Scientist: The target is a RelE/StbE family mRNA interferase toxin from a type II toxin-antitoxin system of Turicimonas, and the binder is a nanobody.

Target sequence: MLNLEITNSFKKDLKTCRRRNLDIQKLDYVFQKLLQEEDVSLFKDHALIGNWINHRELHIQSDWLLIYIKTSESIIAVRTGSHADLFETQHH

Starting nanobody: QVQLQESGGGLVQAGGSLRLSCTTSGRTDSVKSISWFRQAPGEEREFVGAILIEIGFTYYADSVKGRFTISRDNAKNTFYLQMNSLKTEDTAVYYCAADTEFVTKQRASQYHYWGQGTQVTVSS

Folding the sequences together gives this model.
């Protein structure tokens, strides 16, 4: 079973997910699949490009994404949230 | 400097339940994860399960998945291992271990803070 590493950005994102009443059990299920190196293609898992090179993205559910890095030893949880939260730039 | 103390071990019949406690003291704010290990005589220390404290993520060895559950006290200095559907193979000394890094760890050699252990004996 791989290790799970958590970034500070992920911890902040998870607090937002909890405030929105997203079902954290679905995220836990995805983590279990990733840590055991089980097939995650049903979550539309794919590699990211550009600024997200070496990252992967999957859909925990509609409009709830996980961005992560897979190494030989670890899954690194980098970001989680909606498309808007993860990819849109604020104008201020 | 983190200190750990297990309690709640004992003798239980197969199919029964037992709850172990791990109480942390010292610099408890530095503790990021709590893990449970067990050791049968003549065997190496085996990973049982762990919790990443701040996000509440729990993970378990396959041999105990679905039977054992890790939780924490609202006071946040005590962690529990609820053991259900116990088997004679679960007989061991149970240890809690603490880590100050926010990462899951599954090998006993990766931990530096340990309790003294509590004996669990499951009779047939």

How does this design sit on the toxin?

Colleague: Every structure and effect I describe is predicted, and none rests on a binding measurement. Numbering runs sequentially along each chain, without an antibody scheme.

The nanobody's CDR3 lies along the target's N-terminal strand, with Phe102, Val103, Thr104 and Gln106 covering the stretch from target Ile6 back to Met1. CDR2 reaches both that strand and the neighbouring helices. Its Glu54 pairs with target Lys11, Ile55 and Phe57 rest on largely hydrophobic surface, Thr58 makes a backbone hydrogen bond to target Gln32, and Tyr59 touches target Met1.

Scientist: The first round is Ile55→Tyr in the nanobody's CDR2. What happens?

Colleague: Ile55 rests against target Ile6 and Leu14, and its backbone hydrogen-bonds to Arg18. The variant ranks far worse than the starting design, which remains the parent sequence. No reliable binding pose emerges, so I can only infer that a long ring with a polar tip fits poorly where a compact aliphatic group sits.

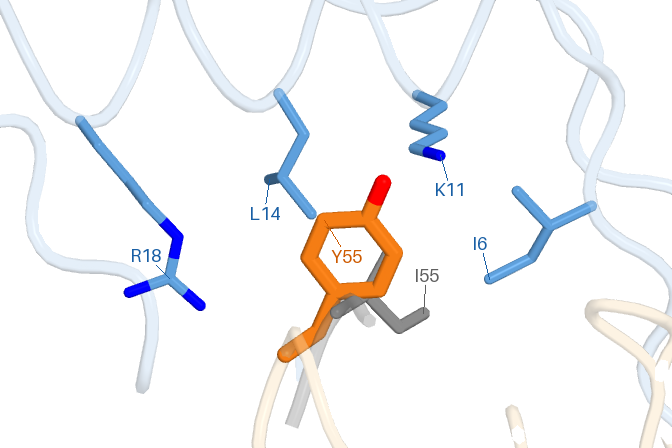
Ile55→Tyr, with the old side chain in gray, the new one in orange, and target Ile6, Lys11, Leu14 and Arg18 in blue. These views use one predicted model apiece and draw its polar contacts as dashes; the text goes by what most predictions agree on, which may be fewer bonds.

Scientist: And Phe57→Leu, in the same loop?

Colleague: The phenyl ring contacts target Leu4 on the strand and Asp28, Phe31 and Leu35 on a helix. Leucine gives a poorer predicted binder, so Phe57 stays. The variant's placement is uncertain, but leucine may lack the broad, flat face needed to cover this patch.

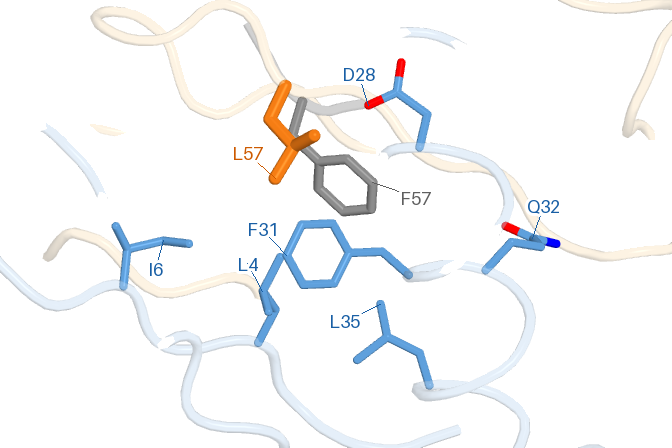
Phe57→Leu among target Leu4, Ile6, Asp28, Phe31, Gln32 and Leu35.

Scientist: What about Thr104→Glu in CDR3?

Colleague: Thr104 pairs backbone to backbone with target Leu4, while its side chain touches that leucine and hydrogen-bonds to its main chain. This variant is expected to be a far weaker binder and is dropped. It has no dependable pose; presumably a carboxylate is costly to strip of water beside a hydrophobic residue.

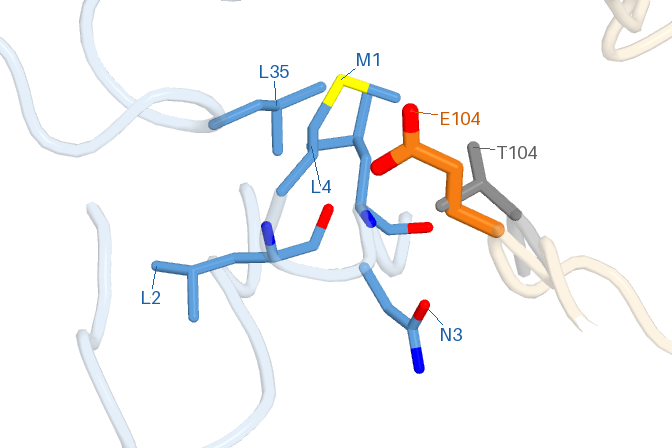
Thr104→Glu laid onto the earlier design's pose, with target Met1, Leu2, Asn3, Leu4 and Leu35.

Scientist: How does the charge reversal Glu101→Arg fare?

Colleague: Glu101, in CDR3, has no persistent contact with the target. The mutation ranks better and enters the parent sequence. Arg101 has no steady partner either, but elsewhere Phe102 gains a backbone pairing with target Ile6, framework Phe47 meets target Met1, and Tyr59 meets target Leu35. Thr104 loses its packing against target Leu4. The benefit may be indirect, through loop shape or overall charge.

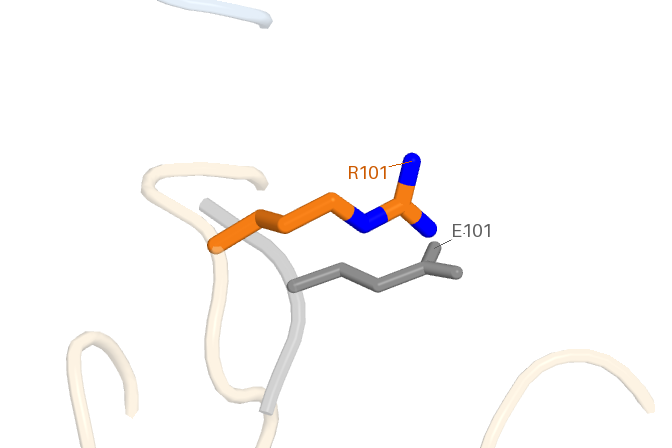
Glu101→Arg, with no target residue near enough to be drawn.

Scientist: On that parent sequence, what does Thr104→Ser do?

Colleague: Threonine here holds target Leu4 through both backbone and side-chain hydrogen bonds. Serine ranks worse and is not kept. The backbone pairing survives, but the side-chain bond goes, as do the Phe47 contact with target Met1 and the Phe102 pairing with target Ile6. Threonine's branched side chain may help hold the loop in an extended, strand-like shape.

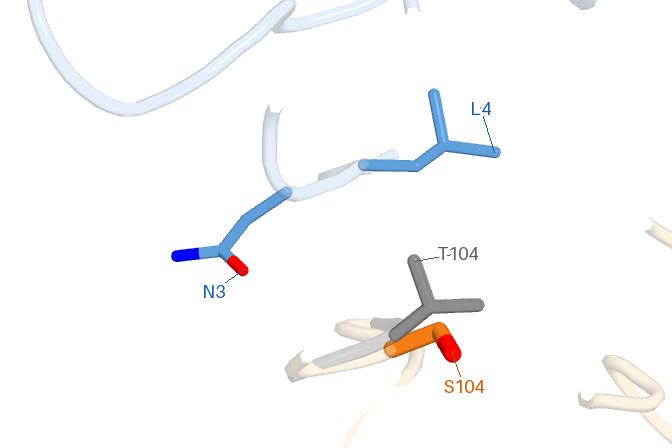
Thr104→Ser beside target Asn3 and Leu4.

Scientist: And Phe57→Gly?

Colleague: In the current parent sequence, the ring is modelled against target Ile24, Leu27, Asp28 and Phe31. Glycine makes a far poorer predicted binder, and the ring is retained. Gly57 only grazes Asp28. Although Gln106 gains a hydrogen bond to the backbone of target Leu2, that probably cannot repay the lost hydrophobic burial.

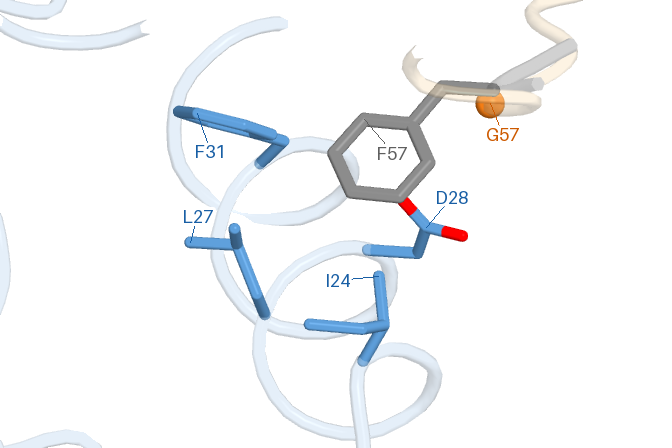
Phe57→Gly with target Ile24, Leu27, Asp28 and Phe31.

Scientist: What comes of Leu52→Tyr?

Colleague: Leu52, in CDR2, sits against target Leu4 and Ile6. With tyrosine the design ranks far worse, leaving the parent sequence as it is. The complex cannot be placed with confidence. My inference is that the larger, more polar side chain crowds the space beside the strand.

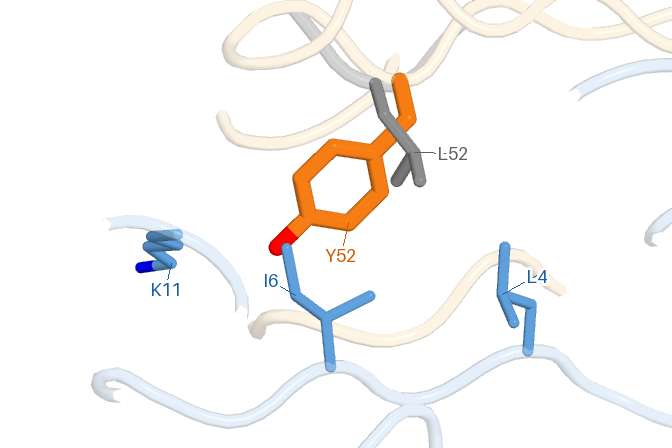
Leu52→Tyr near target Leu4, Ile6 and Lys11.

Scientist: Back in CDR3, what about Val103→Asp?

Colleague: Valine lies against target Glu5. Aspartate is expected to give a much weaker binder, so valine stays. Asp103 makes only glancing contact with target Leu4, Glu5 and Ile6. Repulsion from Glu5 is a likely cause, and aspartate is also less suited than valine to a strand conformation.

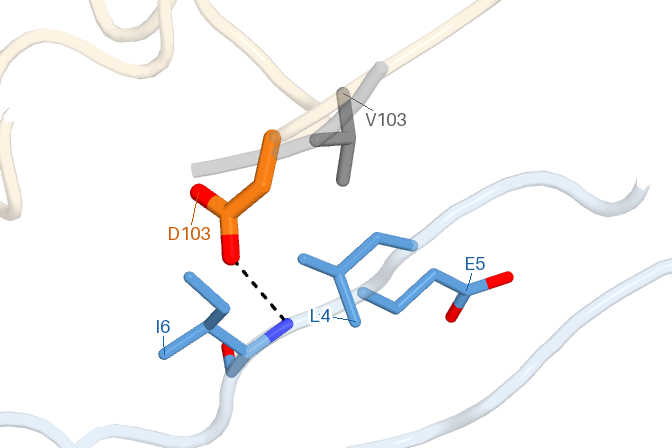
Val103→Asp alongside target Leu4, Glu5 and Ile6.

Scientist: How does the round with Glu54→Tyr go?

Colleague: Glu54 forms a salt bridge with target Lys11. The variant ranks worse and is set aside. Tyrosine leans on target Lys11 and Lys15, Gln106 gains a bond to the backbone of target Leu2, and Phe47 leaves target Met1. Packing against the lysines seems to be worth less than pairing with a charge.

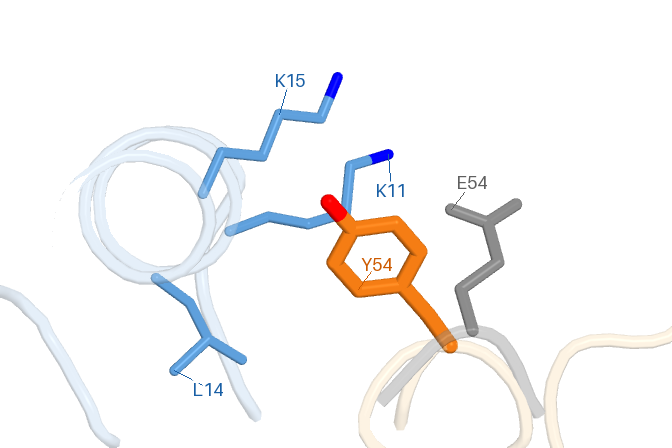
Glu54→Tyr with target Lys11, Leu14 and Lys15.

Scientist: And Gln110→Thr, further along CDR3?

Colleague: Gln110 just brushes target Asn3. The result is a poorer predicted binder, so glutamine remains. Thr110 has no lasting target contact. Glu54 gains packing against target Lys11 and Gln106 bonds to the backbone of target Leu2, but Thr104 loses its side-chain bond to target Leu4. The loop may shift, though the contacts offer no clear explanation.

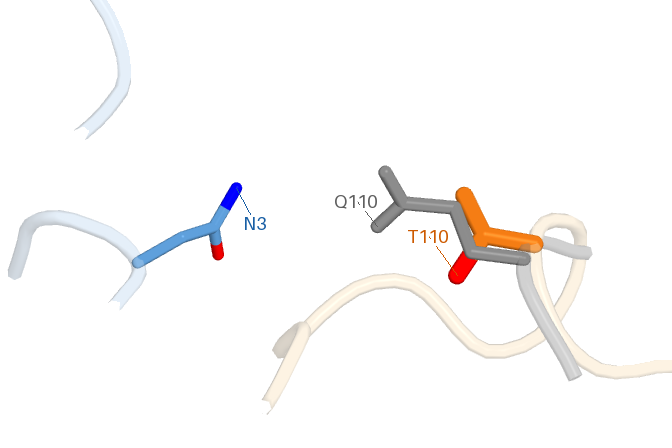
Gln110→Thr near target Asn3.

Scientist: Phe57→Tyr adds a hydroxyl to the ring. What is the effect?

Colleague: Phenylalanine starts against target Ile24, Leu27, Asp28 and Phe31. Tyrosine ranks worse and is not carried forward. Its ring keeps Asp28 and Phe31 but touches target Leu4 in place of Ile24 and Leu27, while Ile55 picks up target Lys11. The hydroxyl is probably awkward to accommodate on this mostly nonpolar patch.

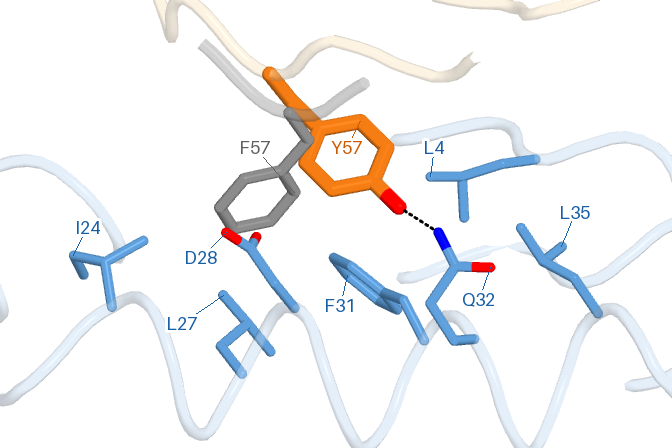
Phe57→Tyr among target Leu4, Ile24, Leu27, Asp28, Phe31, Gln32 and Leu35.

Scientist: What happens with Thr104→Ile?

Colleague: Threonine has its backbone pairing with target Leu4 and its hydroxyl bond to that residue's main chain. Isoleucine ranks far better and joins Arg101 in the parent sequence. It keeps the pairing and trades the hydroxyl bond for packing against Leu4. Like threonine, it branches at the beta carbon, which favors strands, but it offers more nonpolar surface. That reading also fits serine and glutamate, which are polar and lack this branch.

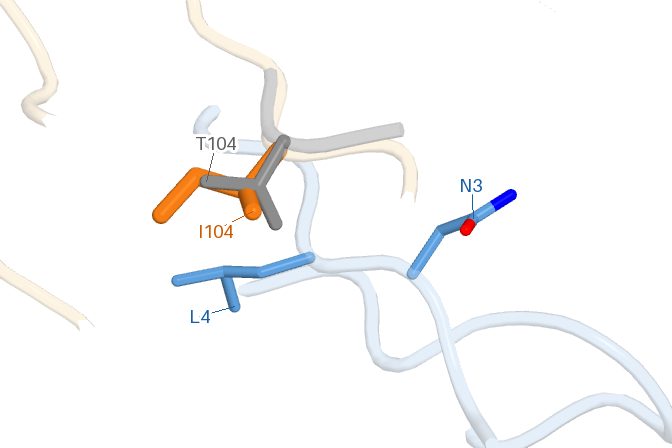
Thr104→Ile beside target Asn3 and Leu4.

Scientist: From there, what does Glu54→Asp do?

Colleague: Glutamate is still paired with target Lys11. The two designs rank about the same, and Glu54 stays. Aspartate preserves the salt bridge despite its shorter reach. Taken with the tyrosine variant, this suggests that charge matters more here than length.

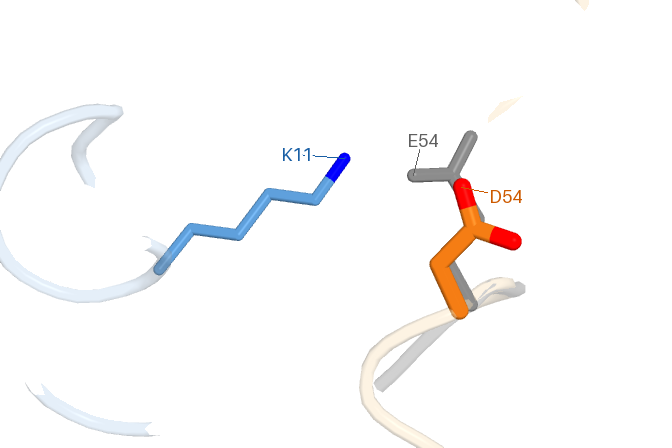
Glu54→Asp with target Lys11.

Scientist: And Gln106→Lys in CDR3?

Colleague: In this parent sequence, Gln106 touches target Met1, hydrogen-bonds to the backbone of Leu2, and uses its own backbone to bond to Asn3. Lysine is expected to make a stronger binder and is carried forward. It keeps the Met1 and Asn3 contacts, gives up the Leu2 bond, and forms a salt bridge with Glu73 in a target loop. Thr58 also gains a backbone bond to target Gln32. The likely advantage is that lysine's hydrocarbon stem still packs while its tip reaches an opposite charge.

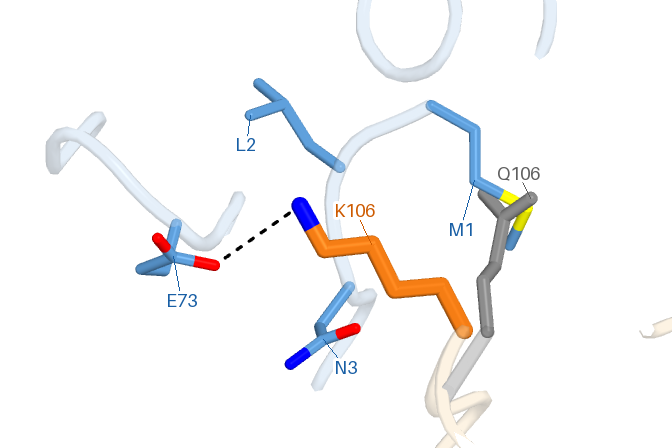
Gln106→Lys with target Met1, Leu2, Asn3 and Glu73.

Scientist: How does Phe102→Met compare?

Colleague: Phe102 pairs with the backbone of target Ile6, and its ring lies against Ile6 and Lys11. Methionine comes out roughly level, so the parent sequence is unchanged. It retains those contacts and adds target Asn8. Elsewhere, Glu54 gains packing against target Lys11, while Phe57 loses target Leu35 and Thr58 its bond to target Gln32. A flexible hydrophobic chain apparently can stand in for this ring.

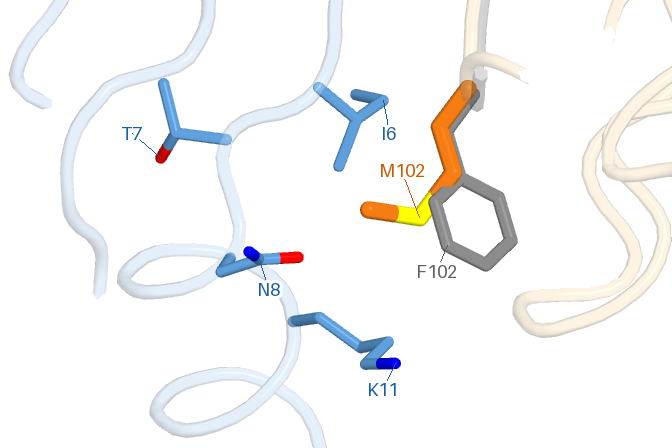
Phe102→Met beside target Ile6, Thr7, Asn8 and Lys11.

Scientist: What about Leu52→Ile?

Colleague: Leu52 now contacts target Ile6 alone. The ranking hardly moves, and leucine is retained. Isoleucine touches both Leu4 and Ile6 on the target, so an added contact need not bring a gain. The site seems to accept aliphatic groups of this size, in contrast to tyrosine.

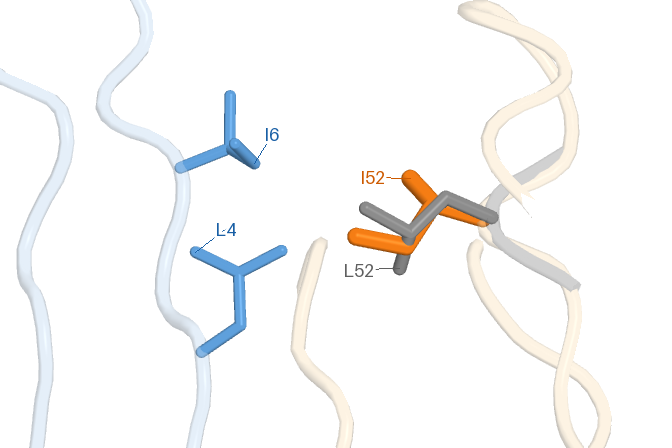
Leu52→Ile next to target Leu4 and Ile6.

Scientist: And Gln110→Ser?

Colleague: Glutamine still only skims target Asn3. Serine gives a comparable predicted binder and is not adopted. It makes no steady contact with the target. Losing Asn3 is therefore unlikely to explain the threonine result by itself; threonine's branching may disturb the loop here, although the two mutations have different parent sequences.

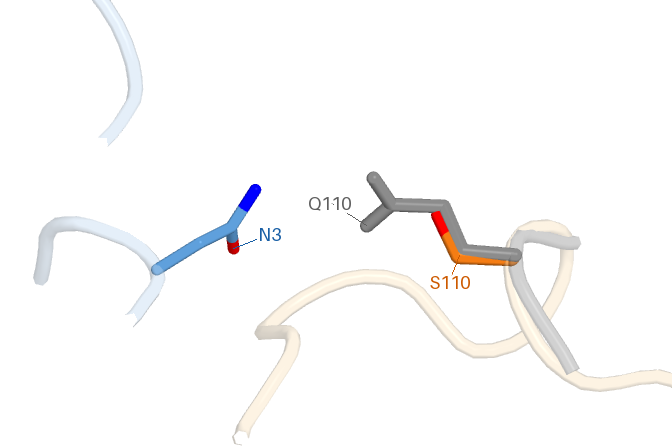
Gln110→Ser near target Asn3.

Scientist: What does Phe57→Trp do?

Colleague: In this parent sequence, Phe57 lies against target Leu4, Asp28, Phe31 and Leu35. Tryptophan ranks far worse, so phenylalanine stays. The indole keeps Asp28 and Phe31 but exchanges Leu4 and Leu35 for target Ile6, Phe10, Ile24 and Leu27. Tyr59 gains target Leu4 and loses its packing against target Gln36, and framework Asp62 loses its hydrogen bond to that glutamine. The bulkier ring probably fits only by displacing its neighbours.

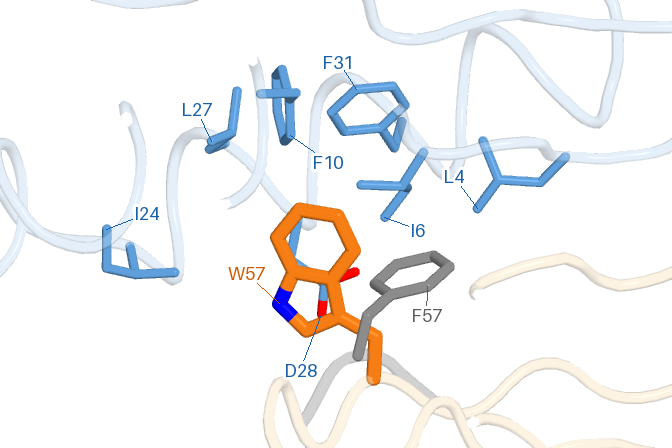
Phe57→Trp among target Leu4, Ile6, Phe10, Ile24, Leu27, Asp28 and Phe31.

Scientist: Which design comes out best overall?

Colleague: The one carrying Glu101→Arg/Thr104→Ile/Gln106→Lys. It ranks far better than the starting design, and its interface is predicted with confidence.

Final nanobody: QVQLQESGGGLVQAGGSLRLSCTTSGRTDSVKSISWFRQAPGEEREFVGAILIEIGFTYYADSVKGRFTISRDNAKNTFYLQMNSLKTEDTAVYYCAADTRFVIKKRASQYHYWGQGTQVTVSS

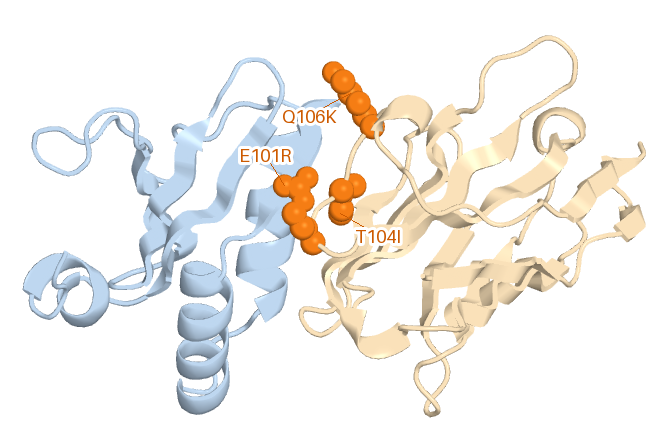
The whole final complex, with the target in pale blue, the nanobody in pale orange, and side chains that differ from the start as orange spheres.

Scientist: So what does this target want from a binder?

Colleague: The predictions favor a CDR3 that pairs with the target's N-terminal strand, through the backbones of binder positions 102 and 104, and lines it with hydrophobic side chains. That means phenylalanine or methionine at 102, valine at 103, and especially isoleucine at 104, against target Leu4. In CDR2 they favor a closely sized hydrophobic surface: leucine or isoleucine at 52, isoleucine at 55, and phenylalanine at 57, where smaller, larger and more polar replacements all rank worse.

Around that core, they favor complementary charges, with an acid at 54 for target Lys11 and lysine at 106 for target Glu73. Arginine at 101 appears to help indirectly. The changes to avoid, by these predictions, are acids at 103 or 104, serine at 104, tyrosine at 52, 54 or 55, and threonine at 110.